Biochemist: The target is a YgjP-like metallopeptidase domain-containing protein from Bacteroidota, and the design is a 67-residue minibinder.

Target sequence: MTVKRYLHPRLGEITVRRGRLSRHIKLSVHPVNGISISVPWILSMTRAQKFIEDKEEWILQMQRKQEKKRAEESVRLGPGRGIKLIAGEIIFYSESEFQKLGLDATIIQALKKEAKKYLPDRTADIAQRLGFNPGKITVRNNRSNWGSCSRSGNISLNIHLMRLSAELADFIIIHELCHLKHRDHGPQFHLLLNSLCDGKEREFNRLLRKERPQVSFIWE

Starting design: MLDIRINEEDGTFEIDLKPSIHLDAEEYEALLDLAARDPEEFWREARDLSDEEFRRYLRRRGRELRQ

The two are predicted to dock like this:
């Protein structure tokens, strides 16, 4: 298999993969990985490029659809318009405040700072009130999980909890604390969790499905 | 003989051939041209063809497109 790249005047960089054993053609327009095509070895580089030309409008349509979806799922900031947290906020008034690290990294750094101040203390308070004895409580940036509980009882919470309502963040904390008594999500786990959240487990899970630990930040 | 899958959620356009079908370069070029122009019509015309009829179809249509 060979991999070559070329620059298209309107589409940008395109990756062409030609495989000796490949019998199928696959054109992929990916929001992160970009535009690629896989073709059988028998087809020339020029023919693969011609197919891209023939599908140019379809590729642009896919990119526009993906951009629209990304914009709909993004958290937007602007001068004096920031992100409200459970405790504190993240506000910038000009691009100079995040120019050095970039918007995303600056926000993540600020989120981690605020999460370290709030989440361990809140978890300890809830644990004391509800009769749990967790190990170490830490925070981290996680792409997919809101929290976790180790076999030794250490709890790790996602810094992005700071972007949720206090009530949802508490629900996640209680969920992880329940793992100190029930490792699996069996009936006894859900009975305990539901009792500790005043019967609202189903409602909180529904609300939480609308949230993403990984989000994009846009300055406008 | 062939399967054309368009998944707009994933941004993918795929053309798969049955294992029994082996095309030369001319036939692959015709396949790509037809699938790019009107994949629905191409599939409708080709779906009931035998392997040999399919290869002949590709060669005929390829010549027509190249004129």
């Amino acid at each position: 298999m060979t991999v070559k790249r070329y620059l298209h005047p309107r589409l940008g960089e395109i990756t062409v993969r030609r495989g000796r054993l490949s019998r199928h053609i696959k054109l992929s327009v990916h929001p992160v990985n970009g535009i690629s095509i896989s073709v059988p070895w028998i087809l020339s580089m020029t023919r693969a490029q011609k197919f891209i030309e023939d599908k140019e409008e379809w590729i642009l349509q896919m990119q526009r659809k993906q951009e629209k979806k990304r914009a709909e799922e993004s958290v937007r900031l602007g001068p004096g318009r920031g992100i409200k947290l459970i405790a504190g906020e993240i506000i910038f008034y000009s691009e100079s405040e995040f120019q050095k690290l970039g918007l995303d990294a600056t926000i993540i750094q600020a989120l981690k700072k605020e999460a370290k101040k709030y989440l361990p203390d809140r978890t300890a308070d809830i644990a004391q009130r509800l009769g749990f004895n967790p190990g170490k409580i830490t925070v981290r940036n996680n792409r997919s999980n809101w929290g976790s509980c180790s076999r030794s009882g250490n709890i790790s919470l996602n810094i992005h909890l700071m972007r949720l309502s206090a009530e949802l963040a508490d629900f996640i904390i209680i969920h992880e604390l329940c793992h100190l008594k029930h490792r699996d999500h069996g009936p006894q786990f859900h009975l305990l969790l539901n009792s500790l959240c005043d019967g609202k487990e189903r409602e909180f899970n529904r609300l939480l499905r609308k949230e993403r630990p990984q989000v994009s930040f846009i300055w406008e | 003989m062939l399967d054309i899958r368009i998944n707009e959620e994933d941004g993918t356009f795929e053309i798969d051939l049955k294992p029994s079908i082996h095309l030369d370069a001319e036939e692959y070029e015709a396949l790509l041209d037809l699938a790019a122009r009107d994949p629905e019509e191409f599939w409708r015309e080709a779906r009931d063809l035998s392997d040999e009829e399919f290869r002949r179809y590709l060669r005929r249509r390829g010549r027509e497109l190249r004129q």

How does the binder sit?

Structural biologist: All structures and outcomes here come from prediction, so real binding may differ. The binder's second strand pairs with a target strand, making backbone hydrogen bonds from Gly11, Phe13 and Ile15 to the target's Val29, Leu27 and Ile25. The binder's first helix lies alongside, with Tyr28, Leu32 and Ala36 against a hydrophobic surface running from the target's Ile42 to Phe51. Around the edges, acidic binder residues meet target lysines and an arginine. This design is our initial reference, and each mutant is made from and compared with the best design so far.

Biochemist: What happens with Glu8Ile, Glu14Ser and Pro19Arg together?

Structural biologist: Predicted affinity decreases sharply. The binder's loop residue Glu8 rests against the target's Met62 and forms a salt bridge with Lys65, while isoleucine only grazes Trp58. Ser14 still touches the target's Lys26 but cannot pair with its charge, and position 19 stays marginal. Losing charge pairs may hurt, though no single edit can be blamed.

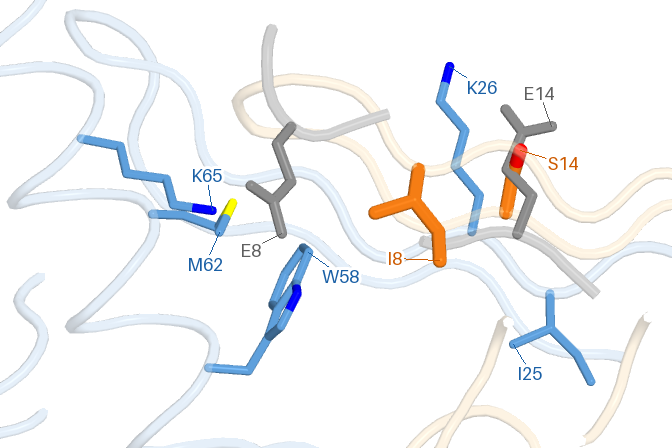
Glu14Ser and Glu8Ile near the target's Lys26, Met62 and Lys65, with old side chains gray, new ones orange and target residues blue. The close-ups each come from a single predicted structure, whose polar contacts are dashed; the discussion ignores those that don't recur across predictions.

Biochemist: And Asp3Glu?

Structural biologist: Predicted binding is essentially unchanged. Position 3, on the binder's first strand, makes no lasting contact with the target with either acid.

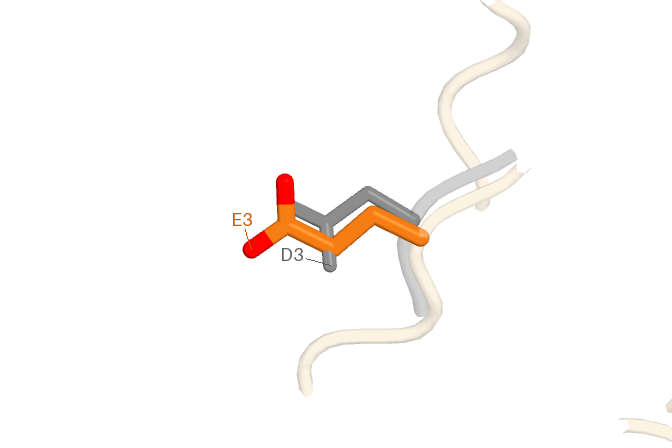
Asp3Glu, with no target residue near enough to show.

Biochemist: What about Glu52Asp?

Structural biologist: The predicted effect is neutral. This residue is in the binder's third helix, off the interface, and shortening it preserves the charge.

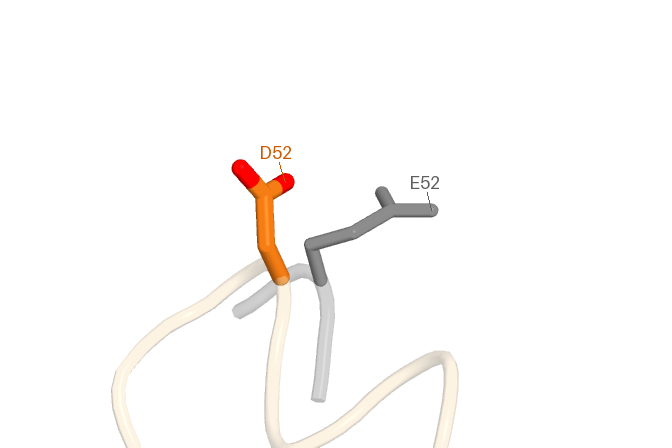
Glu52Asp, with no target residue within drawing range.

Biochemist: How does Phe13Met fare?

Structural biologist: It is expected to bind about as well as the reference. The phenylalanine ring nestles among the target's Leu27, Phe51, Lys55 and Trp58. Methionine keeps the backbone bond to Leu27, but its side chain contacts only Phe51. A flexible hydrophobic residue is apparently enough here.

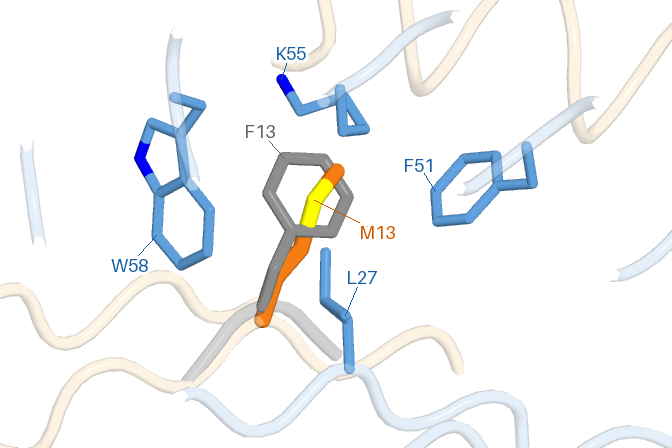
Phe13Met among the target's Leu27, Phe51, Lys55 and Trp58.

Biochemist: Suppose we combine Glu9Arg, Phe13Tyr and Ala36Val.

Structural biologist: That mutant is predicted to impair binding greatly. Tyr13 retains the phenylalanine's contacts, and Arg9 brushes the target's Trp58 and Met62 instead of Lys69. Val36 stays against the target's Phe51 and Asp54 but loses Lys55. These modest changes don't explain the drop. A buried hydroxyl, a branched residue in a tight spot or a positive charge near target lysines could each contribute.

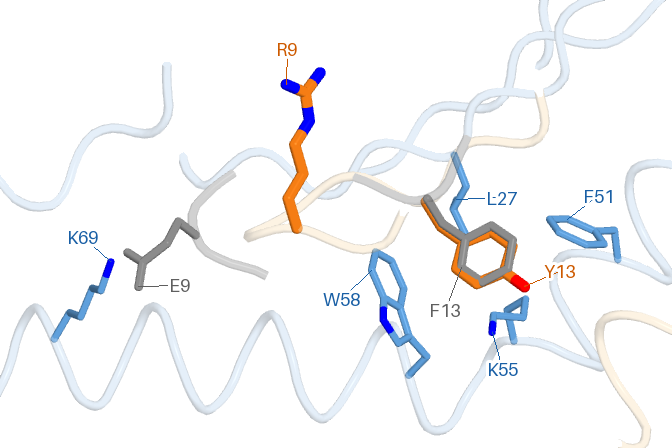
Phe13Tyr and Glu9Arg with the target's Leu27, Phe51, Lys55, Trp58 and Lys69.

Biochemist: What do Glu9Phe, Asp24Ala and Ala36Tyr do?

Structural biologist: The predicted effect is strongly negative. The binder can no longer be placed reliably, so there are no new contacts to read. In the reference, Glu9 and Asp24 only skim the target, whereas Ala36 sits against its Phe51, Asp54 and Lys55. A tyrosine may not fit there, but the other edits could matter too.

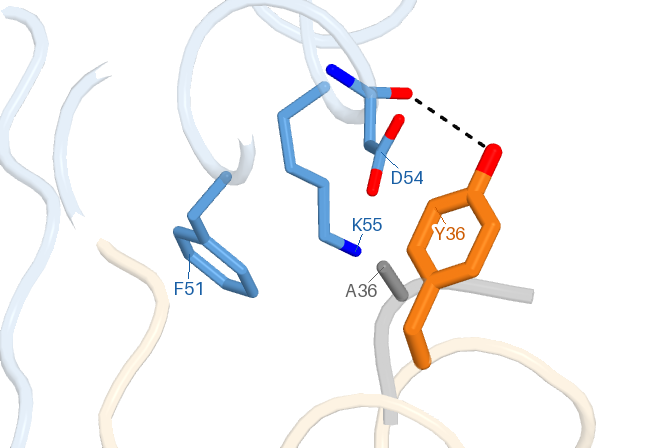
Ala36Tyr beside the target's Phe51, Asp54 and Lys55.

Biochemist: And Asp10Glu alone?

Structural biologist: Predicted affinity increases, and this mutant becomes the reference. Either acid in this binder loop only just reaches the target's Val29 and Gln66. Nearby, the binder's Glu14 trades its salt bridge with Lys26 for a hydrogen bond to the target's His24. The longer side chain may suit the turn between the strands, but the contacts offer no clear explanation.

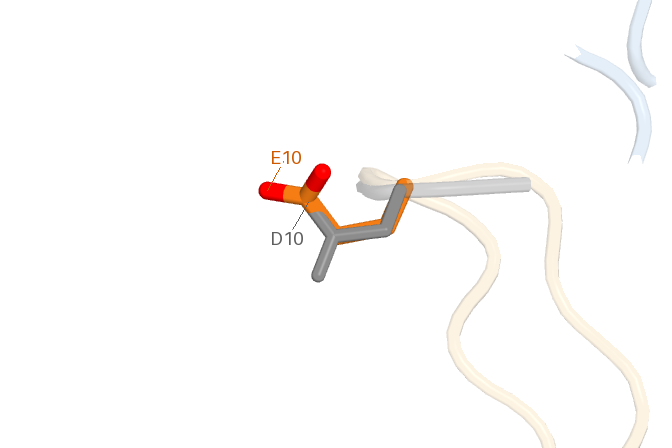
Asp10Glu, shown without target residues because none is close enough.

Biochemist: With Glu10 in place, what about Glu9Asp, Ile15Met and Ala25Ser?

Structural biologist: They are predicted to destabilize the complex considerably. In the new reference, Glu9 forms a salt bridge with the target's Lys69, which the shorter aspartate loses. Met15 and Ser25 still touch the target's Ile25 and Ile42 respectively, while the binder's Phe13 slips off Leu27. Methionine favors strands less than isoleucine does, which might loosen the pairing, though its share is unknown.

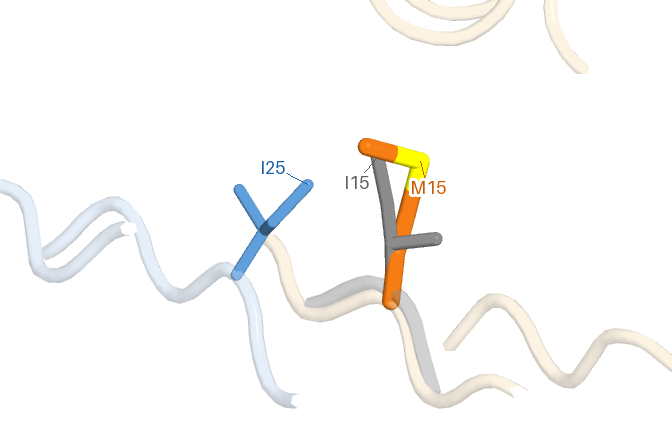
Ile15Met next to the target's Ile25.

Biochemist: How about Ala25Leu, Arg37Leu and Glu41Arg?

Structural biologist: Predicted affinity holds steady. Leucine leans on the target's Ile42 just as alanine does, so the extra bulk finds no new partner. Binder positions 37 and 41, in the first and second helices, stay clear of the target.

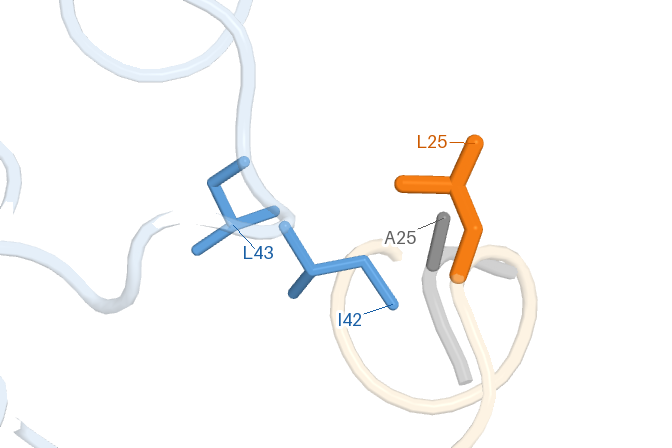
Ala25Leu near the target's Ile42 and Leu43.

Biochemist: What comes of Glu8Gln, Asp16Glu and Ala36Asp?

Structural biologist: This is expected to be a much weaker binder. Gln8 reduces the salt bridge with the target's Lys65 to a hydrogen bond, and Glu16 loses the aspartate's hydrogen bond to His24. Asp36 gains a salt bridge with the target's Lys55, but leaves Phe51 and puts a negative charge beside Asp54. The binder's Ile15 and Leu32 also lose hydrophobic contacts. Repulsion at position 36 is plausible, but untested on its own.

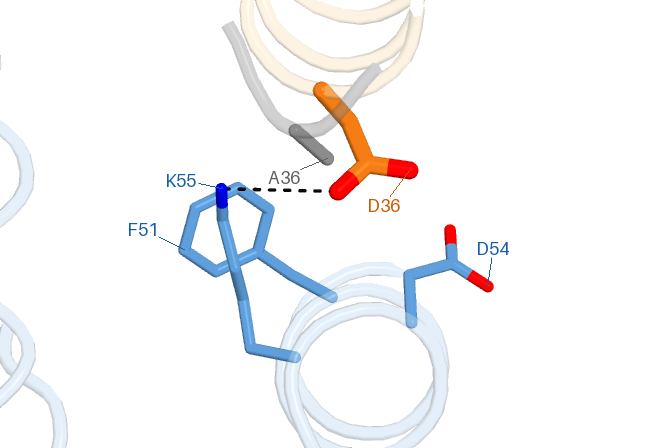
Ala36Asp with the target's Phe51, Asp54 and Lys55.

Biochemist: What does Glu8Asp do by itself?

Structural biologist: It makes no appreciable predicted difference. Aspartate keeps both the contact with the target's Met62 and the salt bridge with Lys65, so either length of acid seems to serve.

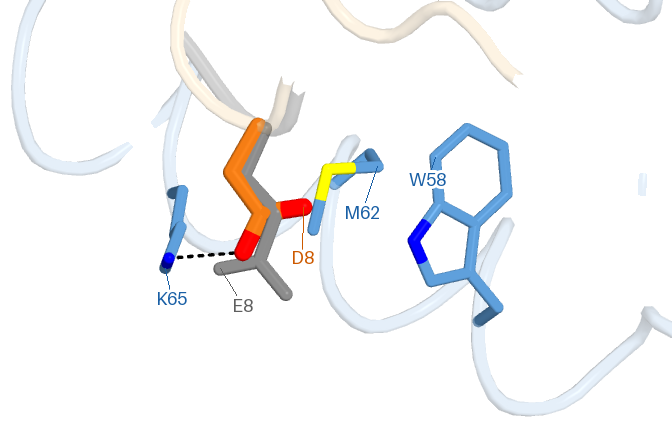
Glu8Asp near the target's Trp58, Met62 and Lys65.

Biochemist: And the same swap on the strand, Glu14Asp?

Structural biologist: The complex is predicted to be about as stable as before. Asp14 still hydrogen bonds to the target's His24 and lies against both His24 and Lys26.

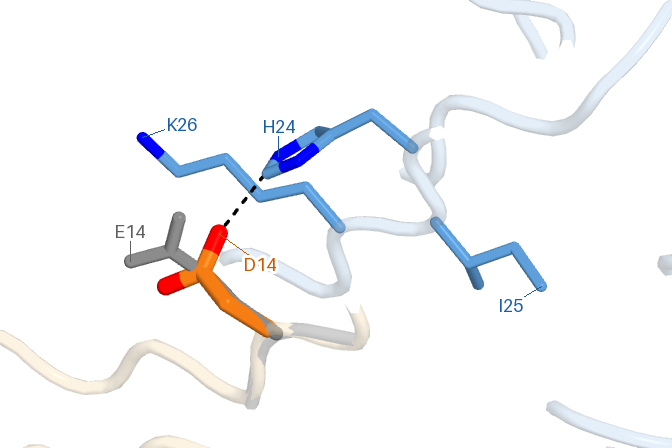
Glu14Asp across from the target's His24, Ile25 and Lys26.

Biochemist: What about Glu8Tyr?

Structural biologist: The predicted effect is negative. Tyrosine still meets the target's Met62, but the salt bridge with Lys65 is gone. Along the strand, the binder's Glu14 and Asp16 lose contacts with His24, and Glu14 pairs with Lys26 again. Since aspartate is tolerated at position 8 and the mutants with isoleucine or glutamine also fall, I infer that negative charge matters here.

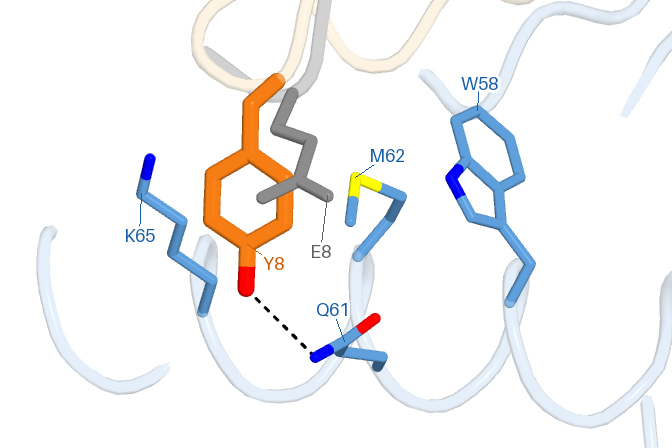
Glu8Tyr alongside the target's Trp58, Gln61, Met62 and Lys65.

Biochemist: How does the mutant with Ile6Glu, Ala25Lys and Tyr28Trp compare?

Structural biologist: It comes out level with the reference in predicted binding. Glu6 replaces a hydrophobic contact with the target's Trp58 by a hydrogen bond, and Lys25 still lies against Ile42. Trp28 covers the same target patch as tyrosine, Ile25, Pro40, Ile42 and Leu43, and extends to Arg23. The binder's Leu17 gains a backbone bond to Arg23, while Phe13 loses Leu27. Gains and losses may cancel.

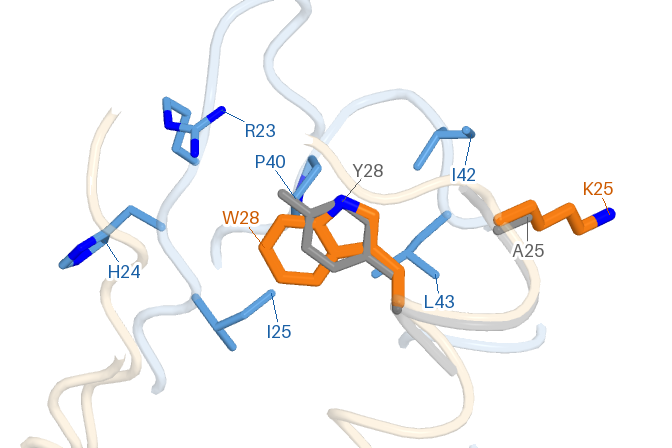
Tyr28Trp and Ala25Lys with the target's Arg23, Ile25, Pro40, Ile42 and Leu43.

Biochemist: What is the outcome for Ile15Trp?

Structural biologist: Predicted affinity decreases steeply, and the binder shifts. Ile15 lies against the target's Ile25 and bonds to its backbone. Trp15 instead bonds to Leu27 and sits among Phe51, Lys55 and Trp58, the site Phe13 holds in the reference. The binder's Ile6 and Glu8 lose their usual partners, and new loop contacts evidently don't compensate. The ring seems too large for the isoleucine's place, pushing the strand out of register.

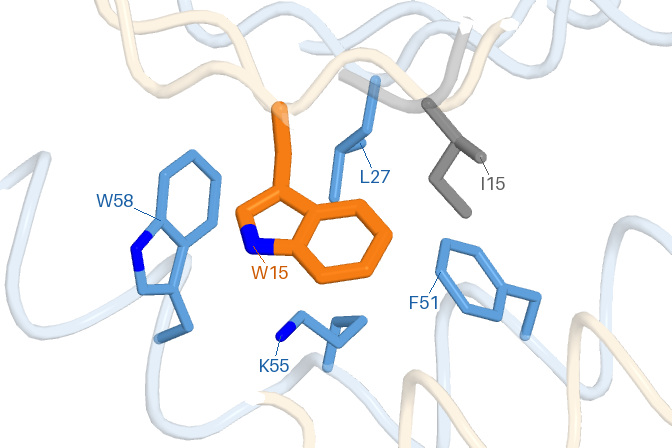
Ile15Trp, with the old binder laid onto the new pose, near the target's Leu27, Phe51, Lys55 and Trp58.

Biochemist: And Ile15Asp?

Structural biologist: It is predicted to impair binding severely, and no dependable arrangement of the complex emerges. Aspartate would put a charge where isoleucine meets the target's hydrophobic Ile25, and it is a poor strand former. With the tryptophan result, this suggests that both size and hydrophobicity count here.

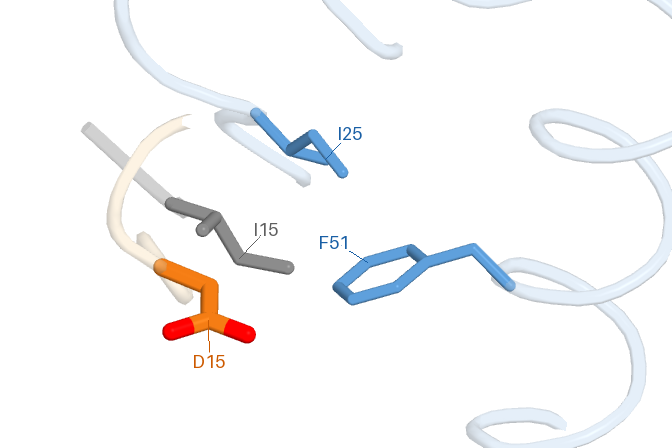
Ile15Asp near the target's Ile25 and Phe51.

Biochemist: What do Asp16His, His22Val and Leu31Ile give?

Structural biologist: This mutant is expected to be a stronger binder and becomes the reference. His16 rests against the target's His24 without the aspartate's hydrogen bond. Val22, in a binder loop, stays off the target, and Ile31 only brushes its Ile25, as leucine does. The binder's Glu14 lets go of His24, and Lys18 loses a backbone bond to Arg23. Contact between the histidine rings or a better-settled binder fold might help, but the contacts don't account for the gain or single out an edit.

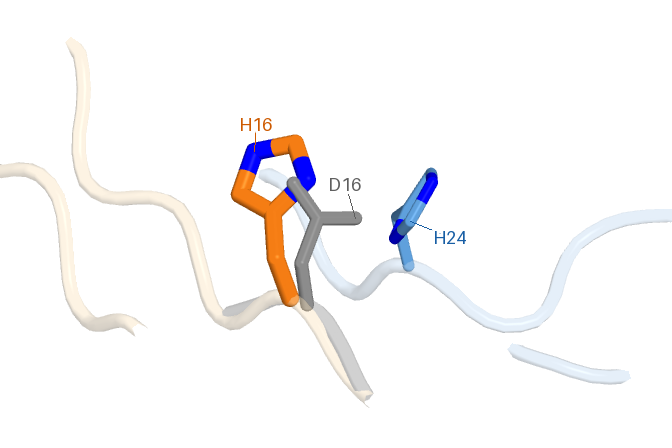
Asp16His beside the target's His24.

Biochemist: On that background, what about Ile15Met, Leu23Lys and Ala25Arg?

Structural biologist: The predicted effect is markedly negative. Met15 keeps its backbone bond but loses side-chain contact with the target's Ile25. Lys23 gives up a faint contact with the target's Ile42, and Arg25 only skims Ile42 and Ser44. The binder's Thr12 and Phe13 lose contacts too, despite gains at Glu14 and Pro19. Both mutants carrying Met15 fare poorly, which casts suspicion on it without isolating it.

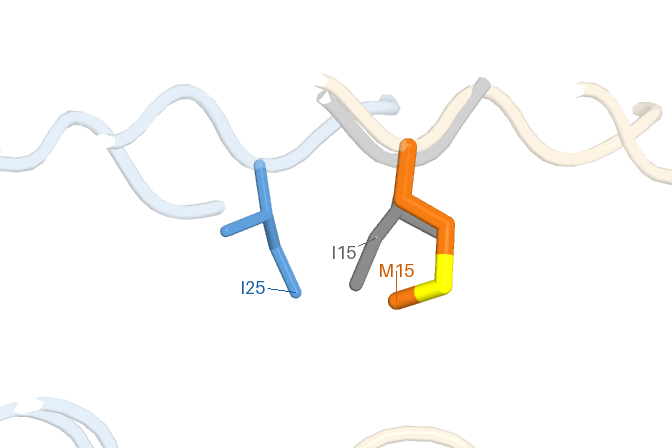
Ile15Met opposite the target's Ile25.

Biochemist: Which design is best overall?

Structural biologist: The one carrying Asp10Glu, Asp16His, His22Val and Leu31Ile. It is predicted to bind far better than the start, with a confidently modelled interface.

Final design: MLDIRINEEEGTFEIHLKPSIVLDAEEYEAILDLAARDPEEFWREARDLSDEEFRRYLRRRGRELRQ

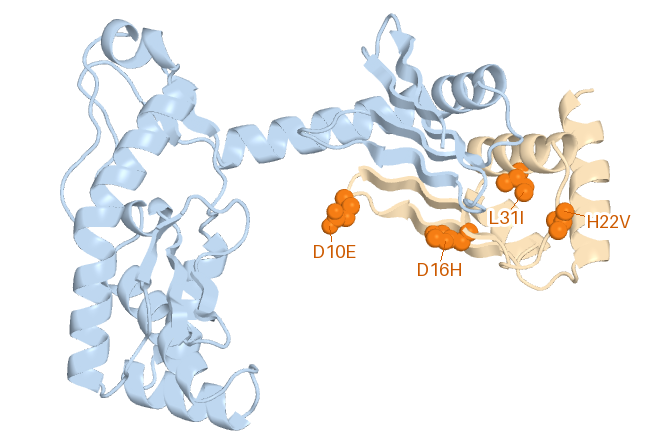
The final complex, with the target pale blue, the binder pale orange and side chains that differ from the start as orange spheres.

Biochemist: So what does this target want from a binder?

Structural biologist: The predictions favor a strand paired in register with the target's Ile25, Leu27 and Val29. Binder position 15 is the most clearly demanding: keep isoleucine, avoid a bulky ring or an acid, and be wary of methionine. Position 13 suits a hydrophobic residue facing the target's Phe51, either phenylalanine or methionine. Position 8 favors an acid for the target's Lys65, and position 14 accepts either acid.

On the binder's helix, the favored design has an aromatic residue at 28 and leucine at 32 covering the target's hydrophobic patch, with Glu29 and Asp33 pairing with the target's Arg47 and Lys50, although positions 29, 32 and 33 are never varied. Alanine is the safest choice at 36, since every mutant with something larger there falls, always alongside other edits. Position 25 can take leucine or lysine in the combinations tried.

At the margins, the predictions favor glutamate at 10, and His16, Val22 and Ile31 as a set, for reasons the contacts leave open. Conservative swaps away from the target make little predicted difference.